# Interface changes in a nanobody against single-stranded DNA-binding protein

Target, single-stranded DNA-binding protein: MTDINTVIVVGRLTRDAELKYTTTGTAVSHLSIAVNRSRKTGDQWTDEVSYFDVTLWGKSAESLQQYLIKGKQIAVEGELRQERWEKDGQKQSKVTINARNLQLLGGGSGGGGTGRPPQKQTGGYSPEASSEEGADYHEKFEDDIPF

Starting nanobody, numbered sequentially along the chain: EVQLVESGGGVVQPGGSLRLSCAASGFIFRRNRLYWYRQAAGIERELIASIRIGEPPYYVDSVKGRFTISRDNSENTMYLQMNSLRAEDTGLYYCAKYAPRPGVTTITAEDLYLVWGQGTLVTVSS

Co-folded model of the target and the binder:
Amino acid sequence: MTDINTVIVVGRLTRDAELKYTTTGTAVSHLSIAVNRSRKTGDQWTDEVSYFDVTLWGKSAESLQQYLIKGKQIAVEGELRQERWEKDGQKQSKVTINARNLQLLGGGSGGGGTGRPPQKQTGGYSPEASSEEGADYHEKFEDDIPF
Amino acid sequence: EVQLVESGGGVVQPGGSLRLSCAASGFIFRRNRLYWYRQAAGIERELIASIRIGEPPYYVDSVKGRFTISRDNSENTMYLQMNSLRAEDTGLYYCAKYAPRPGVTTITAEDLYLVWGQGTLVTVSS
Repeated sequence: MTDINTVIVVGRLTRDAELKYTTTGTAVSHLSIAVNRSRKTGDQWTDEVSYFDVTLWGKSAESLQQYLIKGKQIAVEGELRQERWEKDGQKQSKVTINARNLQLLGGGSGGGGTGRPPQKQTGGYSPEASSEEGADYHEKFEDDIPF
Repeated sequence: EVQLVESGGGVVQPGGSLRLSCAASGFIFRRNRLYWYRQAAGIERELIASIRIGEPPYYVDSVKGRFTISRDNSENTMYLQMNSLRAEDTGLYYCAKYAPRPGVTTITAEDLYLVWGQGTLVTVSS
């Protein structure tokens, strides 16, 4: 019987993803993501940041590598894994997210005039609605879109 | 459109050397990870090396020390220098990169596929 073990988080990479290969040739990528949370303490709001390690395997690790750069926002769906070991007689443990699915988010028009200040709230129009109707649609998603 | 064109294959004797080239177009070359794969007769393609700017190259164990992958960003060209060639290195050599399916707006790994060149044949025989 397998217990329920699912995690879904959205966060931003703290650094470029590291891609490595196991001795059997399987790709593995190690990510560190920052997940923000606003918290009310007393009458004041503060922002808290949590950092999670994410492991991505196989085709996902290889194929997504070029997009997984520092600051990139991603959604991760997967499971928690706990590694345990001993160091000098002391028990150690580490919890990581083993990603099953990863979706690139944010920065949809990286080639266009992006980089708006974080606090812009002027309106809900399509933000900088880069209404592309032409044949360039595919090129925006290949390499010129650093999310 | 992504285009990858391999060249430099040929017939060499064991112990010989070849340098393969992969001319690339249709994408921003310097930020992409590029791959060399090879395919022996009757076998699926196998990854043998990959390269990305700012990282050490990857090599499969069977070619470490004999093959060197490199790139020239000003020429949009990737290379594979193959030294000390063995009969087991015979095969069709492909360069490759991942590219998204046309029409996707949100990218996941399921939307990414290897785009291949036509391949260049390397034959190692006496």

All structures and effects on binding reported here were computed, not measured.

## CDR3 and the target's helix and strand

Step 1 changed binder glycine 103 to tyrosine in CDR3. Predicted recognition of the target was poorer than in the reference, the best design so far and here the starting nanobody. Gly103 had made no stable contact, and the variant could not be placed reliably, so contacts did not explain the loss.

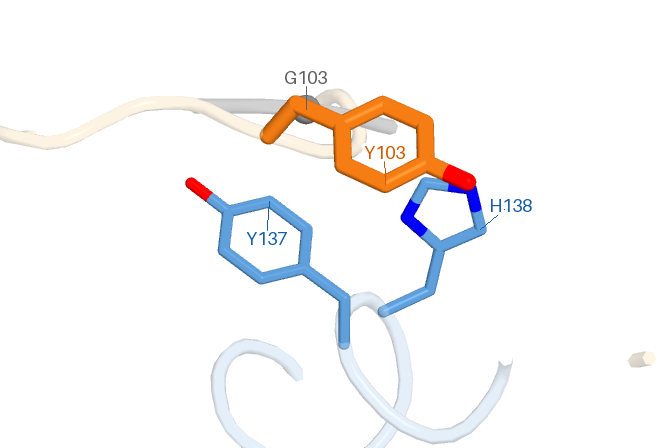
Glycine 103 to tyrosine, overlaid on the earlier pose, with the old side chain gray, the new one orange and target Tyr137 and His138 blue. Throughout, dashed lines are the polar contacts of just the one model drawn; a bond that most other predictions lack is treated as absent in the text.

Step 2 changed isoleucine 28 to aspartate in CDR1, and threonine 108 to leucine and alanine 109 to isoleucine in CDR3. The variant was expected to bind more weakly than the reference. Binder Ile28 had rested against target Asp143, Thr108 against target Gln103, and Ala109 against target Ser60 and Leu64. The new arrangement was uncertain, although charge repulsion at position 28 or crowding at 109 was plausible.

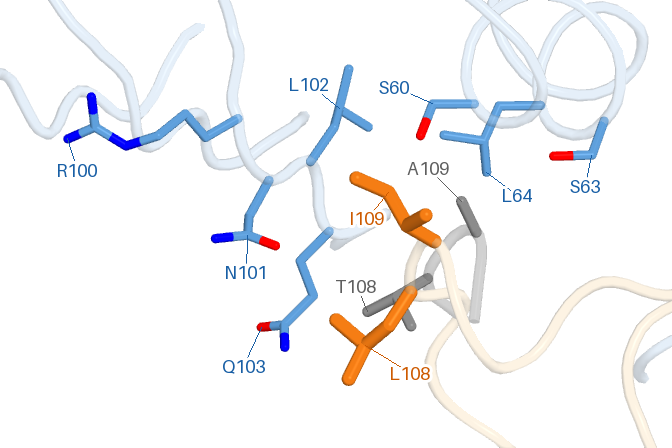
Alanine 109 to isoleucine and threonine 108 to leucine, overlaid on the earlier pose, with target Ser60, Leu64 and Gln103.

Step 3 changed tyrosine 98 to glutamate in CDR3, which our calculations indicated disfavored complex formation. Tyr98 had lain along Lys59, Glu62 and Ser63 of the target helix, hydrogen bonding to Glu62. Glutamate gave no dependable model, but it removed the ring and may have put like charges together.

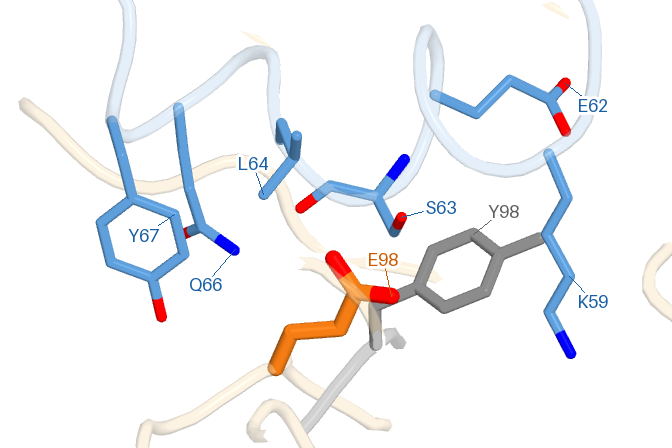
Tyrosine 98 to glutamate, with target Lys59, Glu62 and Ser63.

Step 4 changed threonine 106 to serine in CDR3. According to the model, binding was essentially unaffected, and the reference was retained. Thr106 had touched target Gln103. Serine's contacts were unresolved, but the result suggested that threonine's methyl group contributed little.

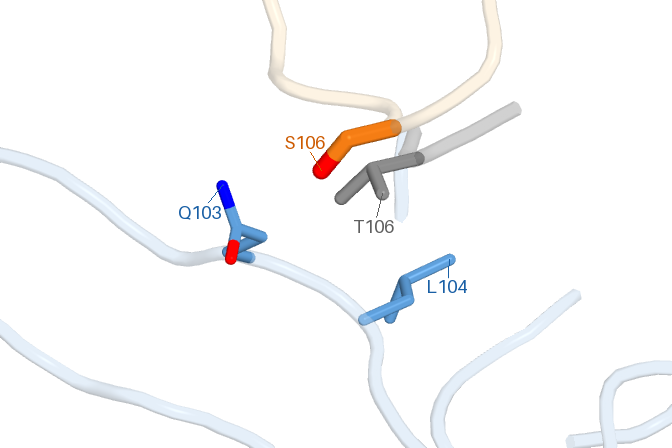
Threonine 106 to serine, overlaid on the earlier pose, with target Gln103 and Leu104.

## The patch around target Leu19 and Tyr21

Step 5 changed arginine 33 to tryptophan in CDR1, tyrosine 58 to phenylalanine in CDR2 and glycine 103 to tryptophan in CDR3. Predicted binding deteriorated. Binder Arg33 had contacted target Leu19, and binder Tyr58 had contacted target Tyr21. With three changes and no trustworthy placement, the loss could not be assigned to one residue.

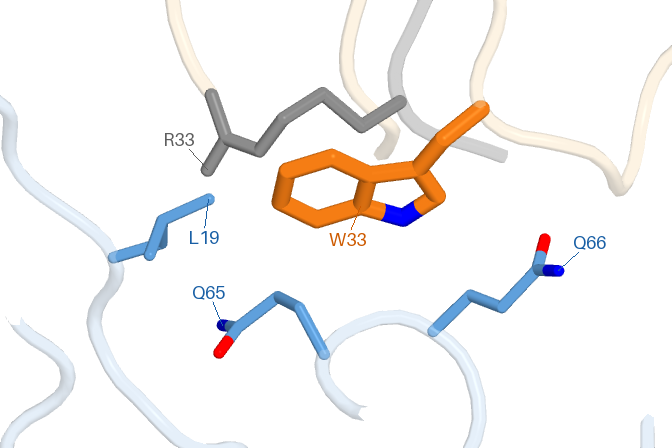
Arginine 33 to tryptophan, with target Leu19, Gln65 and Gln66.

Step 6 changed tyrosine 58 to threonine, and the computed verdict was worse than for the reference. The variant's geometry was unclear, but threonine may have been too short to replace the ring's contact with target Tyr21.

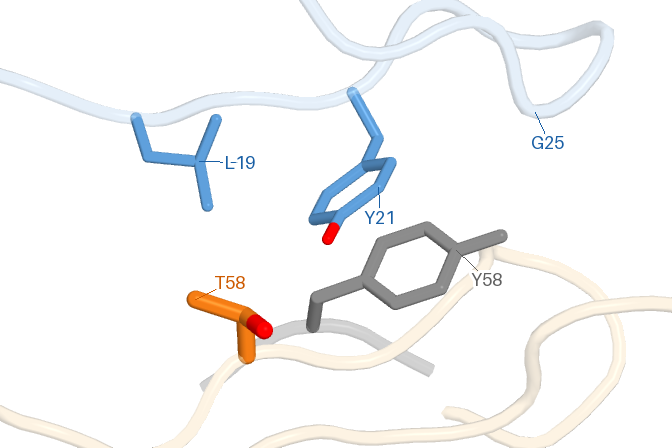
Tyrosine 58 to threonine, with target Leu19, Tyr21 and Gly25.

## CDR3 and its neighboring loops

Step 7 changed tyrosine 98 to histidine. Modelled recognition was poorer than in the reference. No reliable contacts emerged, but a second loss at this position, now without an added negative charge, suggested that the larger tyrosine ring covered the target helix better.

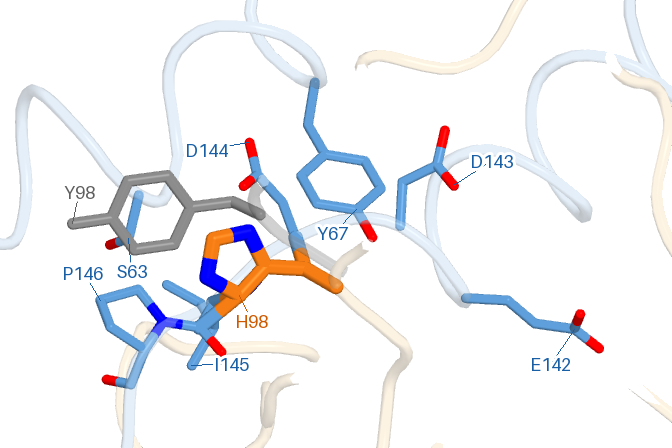
Tyrosine 98 to histidine, with target Ser63, Tyr67 and Asp144.

Step 8 changed proline 100 to tryptophan, glycine 103 to asparagine and threonine 106 to tyrosine, all in CDR3. Weaker binding than the reference was predicted. Pro100 had only grazed target Tyr67, and the new side chains could not be located with confidence. Replacing both a proline and a glycine may have altered the loop's shape.

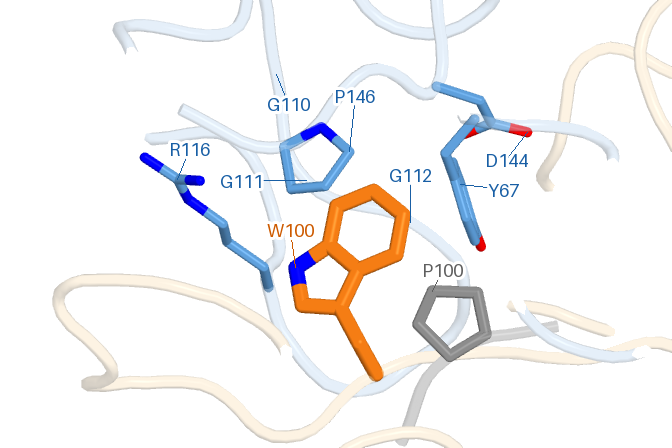
Proline 100 to tryptophan, with target Tyr67, Asp144 and Pro146.

Step 9 changed arginine 31 to glutamine in CDR1, and tyrosine 98 to serine and threonine 108 to aspartate in CDR3. In our calculations, the combination disfavored complex formation. Arg31 had made only marginal contact with target Gln66 and Ile69. The complex was poorly defined, and although losing the Tyr98 ring fitted the earlier results, its share was not isolated.

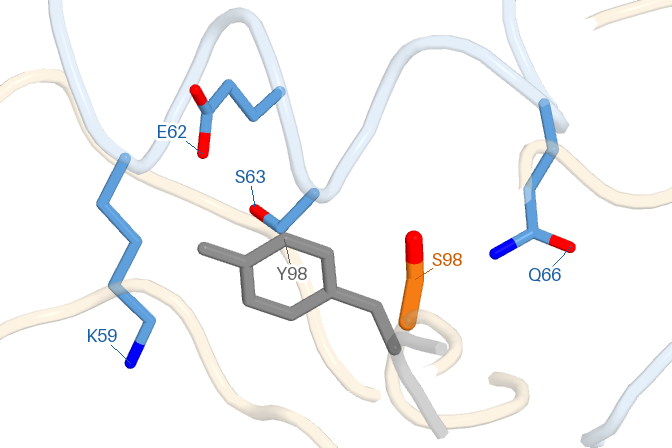
Tyrosine 98 to serine, overlaid on the earlier pose, with target Lys59, Glu62 and Ser63.

Step 10 changed arginine 52 to threonine in CDR2, and proline 102 to glycine and threonine 106 to glutamate in CDR3. According to the model, binding decreased. Arg52 had leaned on target Gln65 and Thr106 on target Gln103, while Pro102 had no regular partner. The variant's structure was too uncertain to reveal a cause.

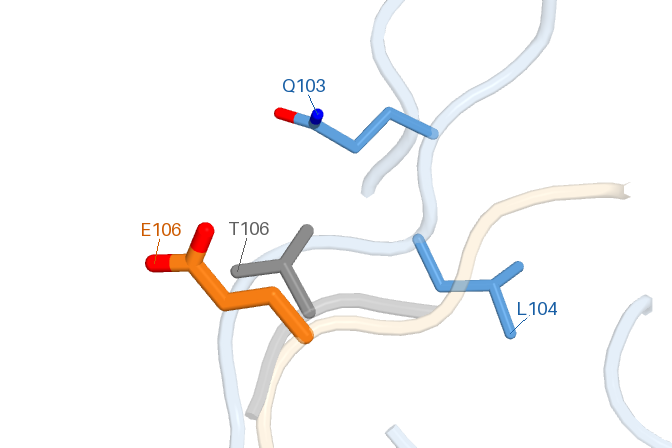
Threonine 106 to glutamate, overlaid on the earlier pose, with target Gln103 and Leu104.

## The target helix and its flanks

Step 11 changed serine 50 to asparagine in CDR2, and glycine 103 to isoleucine and leucine 112 to histidine in CDR3. Binding was predicted to deteriorate, so the starting nanobody remained the reference. Ser50 had brushed target Tyr21, whereas Leu112 had nestled against target Ser63, Leu64 and Tyr67. Polar histidine may have suited that largely hydrophobic site poorly, but it was not tested alone and no firm placement emerged.

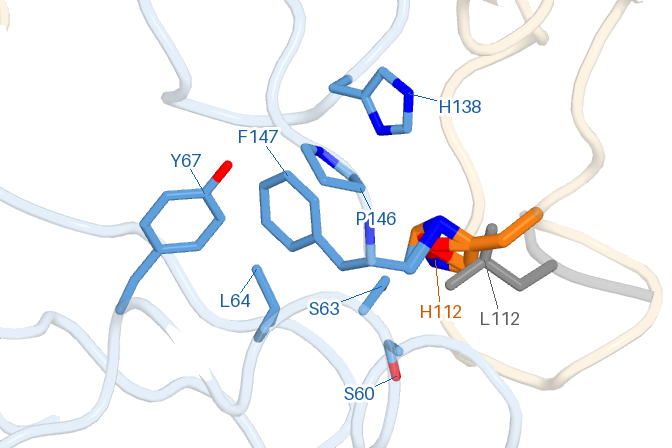
Leucine 112 to histidine, with target Ser63, Leu64 and Tyr67.

Step 12 changed arginine 52 to tyrosine in CDR2. The computed verdict was no appreciable difference, and the change was not kept. The binder shifted, and position 52 moved from target Gln65 to Gln66. Binder Arg33 gained a backbone hydrogen bond to target Gln66, while binder Tyr98 lost its hydrogen bond to target Glu62, effects that may have cancelled.

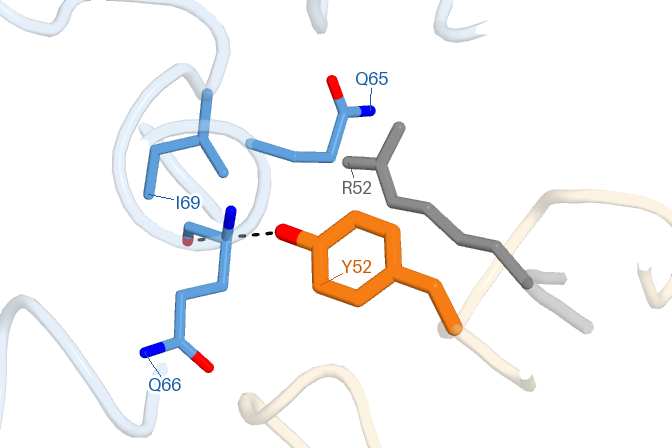
Arginine 52 to tyrosine, with target Gln65, Gln66 and Ile69.

Step 13 changed leucine 112 to methionine in CDR3. Predicted recognition was greatly improved, and the variant became the reference. Like leucine, Met112 contacted target Ser63, Leu64 and Tyr67 and made a backbone hydrogen bond to target Lys59, so its own partners did not explain the gain.

The binder shifted, however, forming hydrogen bonds from its Tyr35 to target Glu62 and from its Ser50 to target Tyr21. Binder Arg33 and Leu47 lost contact with target Leu19 and Tyr21, respectively, and binder Tyr98 lost its hydrogen bond to target Glu62. The flexible, unbranched methionine may have let the whole interface settle more favorably.

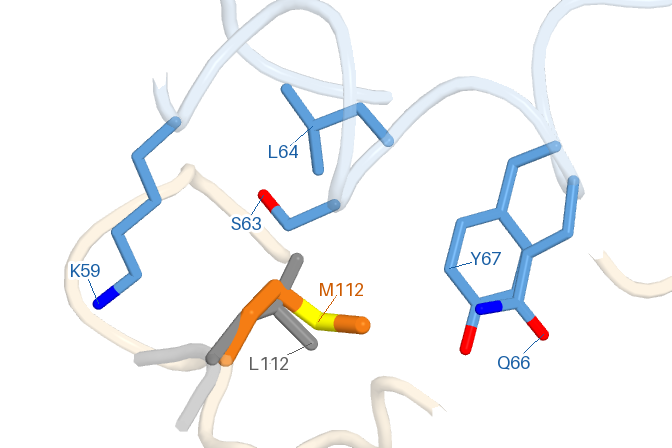
Leucine 112 to methionine, with target Lys59, Ser63, Leu64 and Tyr67.

Step 14 changed threonine 106 to isoleucine in CDR3. The variant was expected to bind more strongly than the Met112 reference and replaced it. The binder moved again, and position 106 exchanged target Gln103 for Tyr67. Since serine had been neutral on the starting design, the benefit plausibly came from added nonpolar surface meeting the aromatic ring.

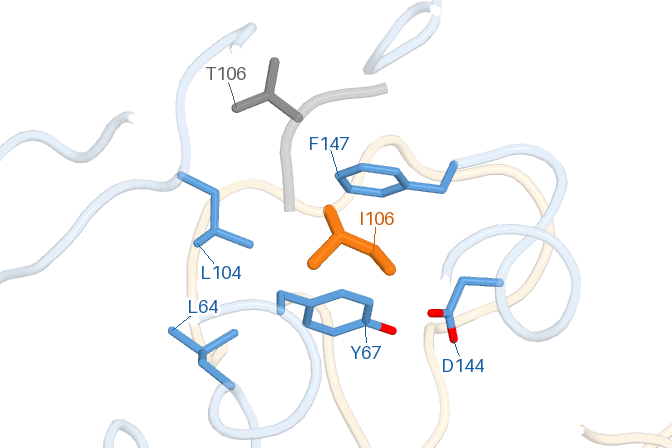
Threonine 106 to isoleucine, with the previous binder overlaid on the new pose beside target Leu64, Tyr67 and Leu104.

Step 15 changed tyrosine 58 to leucine in CDR2, and proline 100 to lysine and isoleucine 107 to leucine in CDR3. Our calculations indicated that the combination favored complex formation, and all three were kept. Leu58 retained the contact with target Tyr21 and added target Leu19. Where Pro100 had skimmed target Tyr67 and Asp144, Lys100 hydrogen bonded to the backbone of target Asp143 and touched Phe147, bringing a positive charge to the target's acidic tail.

Binder Leu107 kept the backbone-to-backbone hydrogen bond with target Leu104 and traded target Gln103 for a hydrophobic cluster of Leu64, Tyr67, Leu104 and Phe147. As the pose adjusted, binder Ile28, Asp61 and Val104 gained contacts with target Phe141, Thr23 and Phe147, respectively. No single change could be credited with the gain.

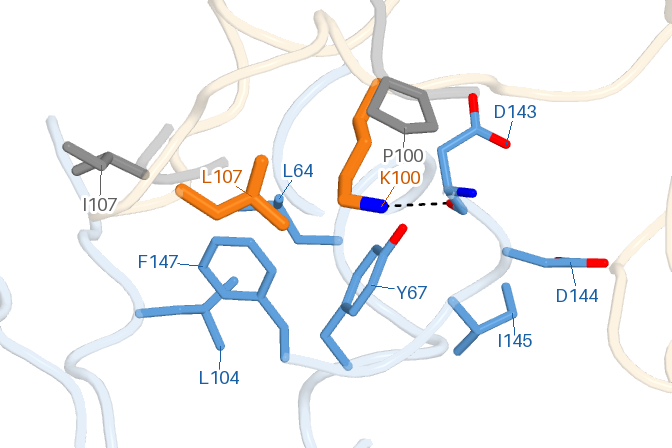
Isoleucine 107 to leucine and proline 100 to lysine, with target Leu64, Tyr67, Leu104, Asp143 and Phe147.

## The whole interface

The best design came from step 15 and carried Leu58, Lys100, Ile106, Leu107 and Met112. Its predicted binding was far better than that of the starting nanobody, and its interface was modelled with moderate confidence.

Final sequence: EVQLVESGGGVVQPGGSLRLSCAASGFIFRRNRLYWYRQAAGIERELIASIRIGEPPLYVDSVKGRFTISRDNSENTMYLQMNSLRAEDTGLYYCAKYAKRPGVTILTAEDMYLVWGQGTLVTVSS

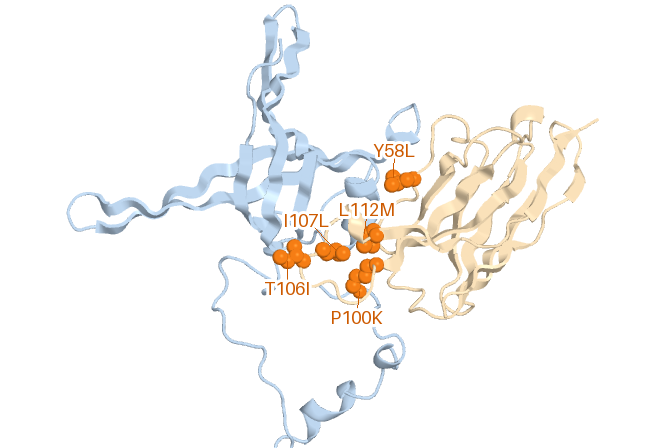
The final complex, with the target pale blue, the binder pale orange and side chains that differ from the start as orange spheres.

The predictions favored a CDR3 that presented nonpolar side chains to the target surface around Leu64 and Tyr67. Methionine at binder position 112 had the strongest individual support, followed by isoleucine at 106, although Ile106 ended up beside target Gln103 again. Binder Tyr98 appeared to matter for its ring, since its hydrogen bond to target Glu62 proved dispensable. Backbone hydrogen bonds from binder positions 109 and 112 to target Lys59, and from 107 to target Leu104, were present in both the starting and final designs. Leucine at 107, lysine at 100 facing the acidic tail and leucine at 58 facing target Leu19 and Tyr21 were supported only as a group.

The predictions argued against glutamate or histidine at binder position 98 and threonine at 58. Every variant that replaced binder Gly103 also fared worse, although only tyrosine was tested alone. A bulky residue at 109 and histidine at 112 were suspect on weaker evidence, having appeared only in unfavorable combinations.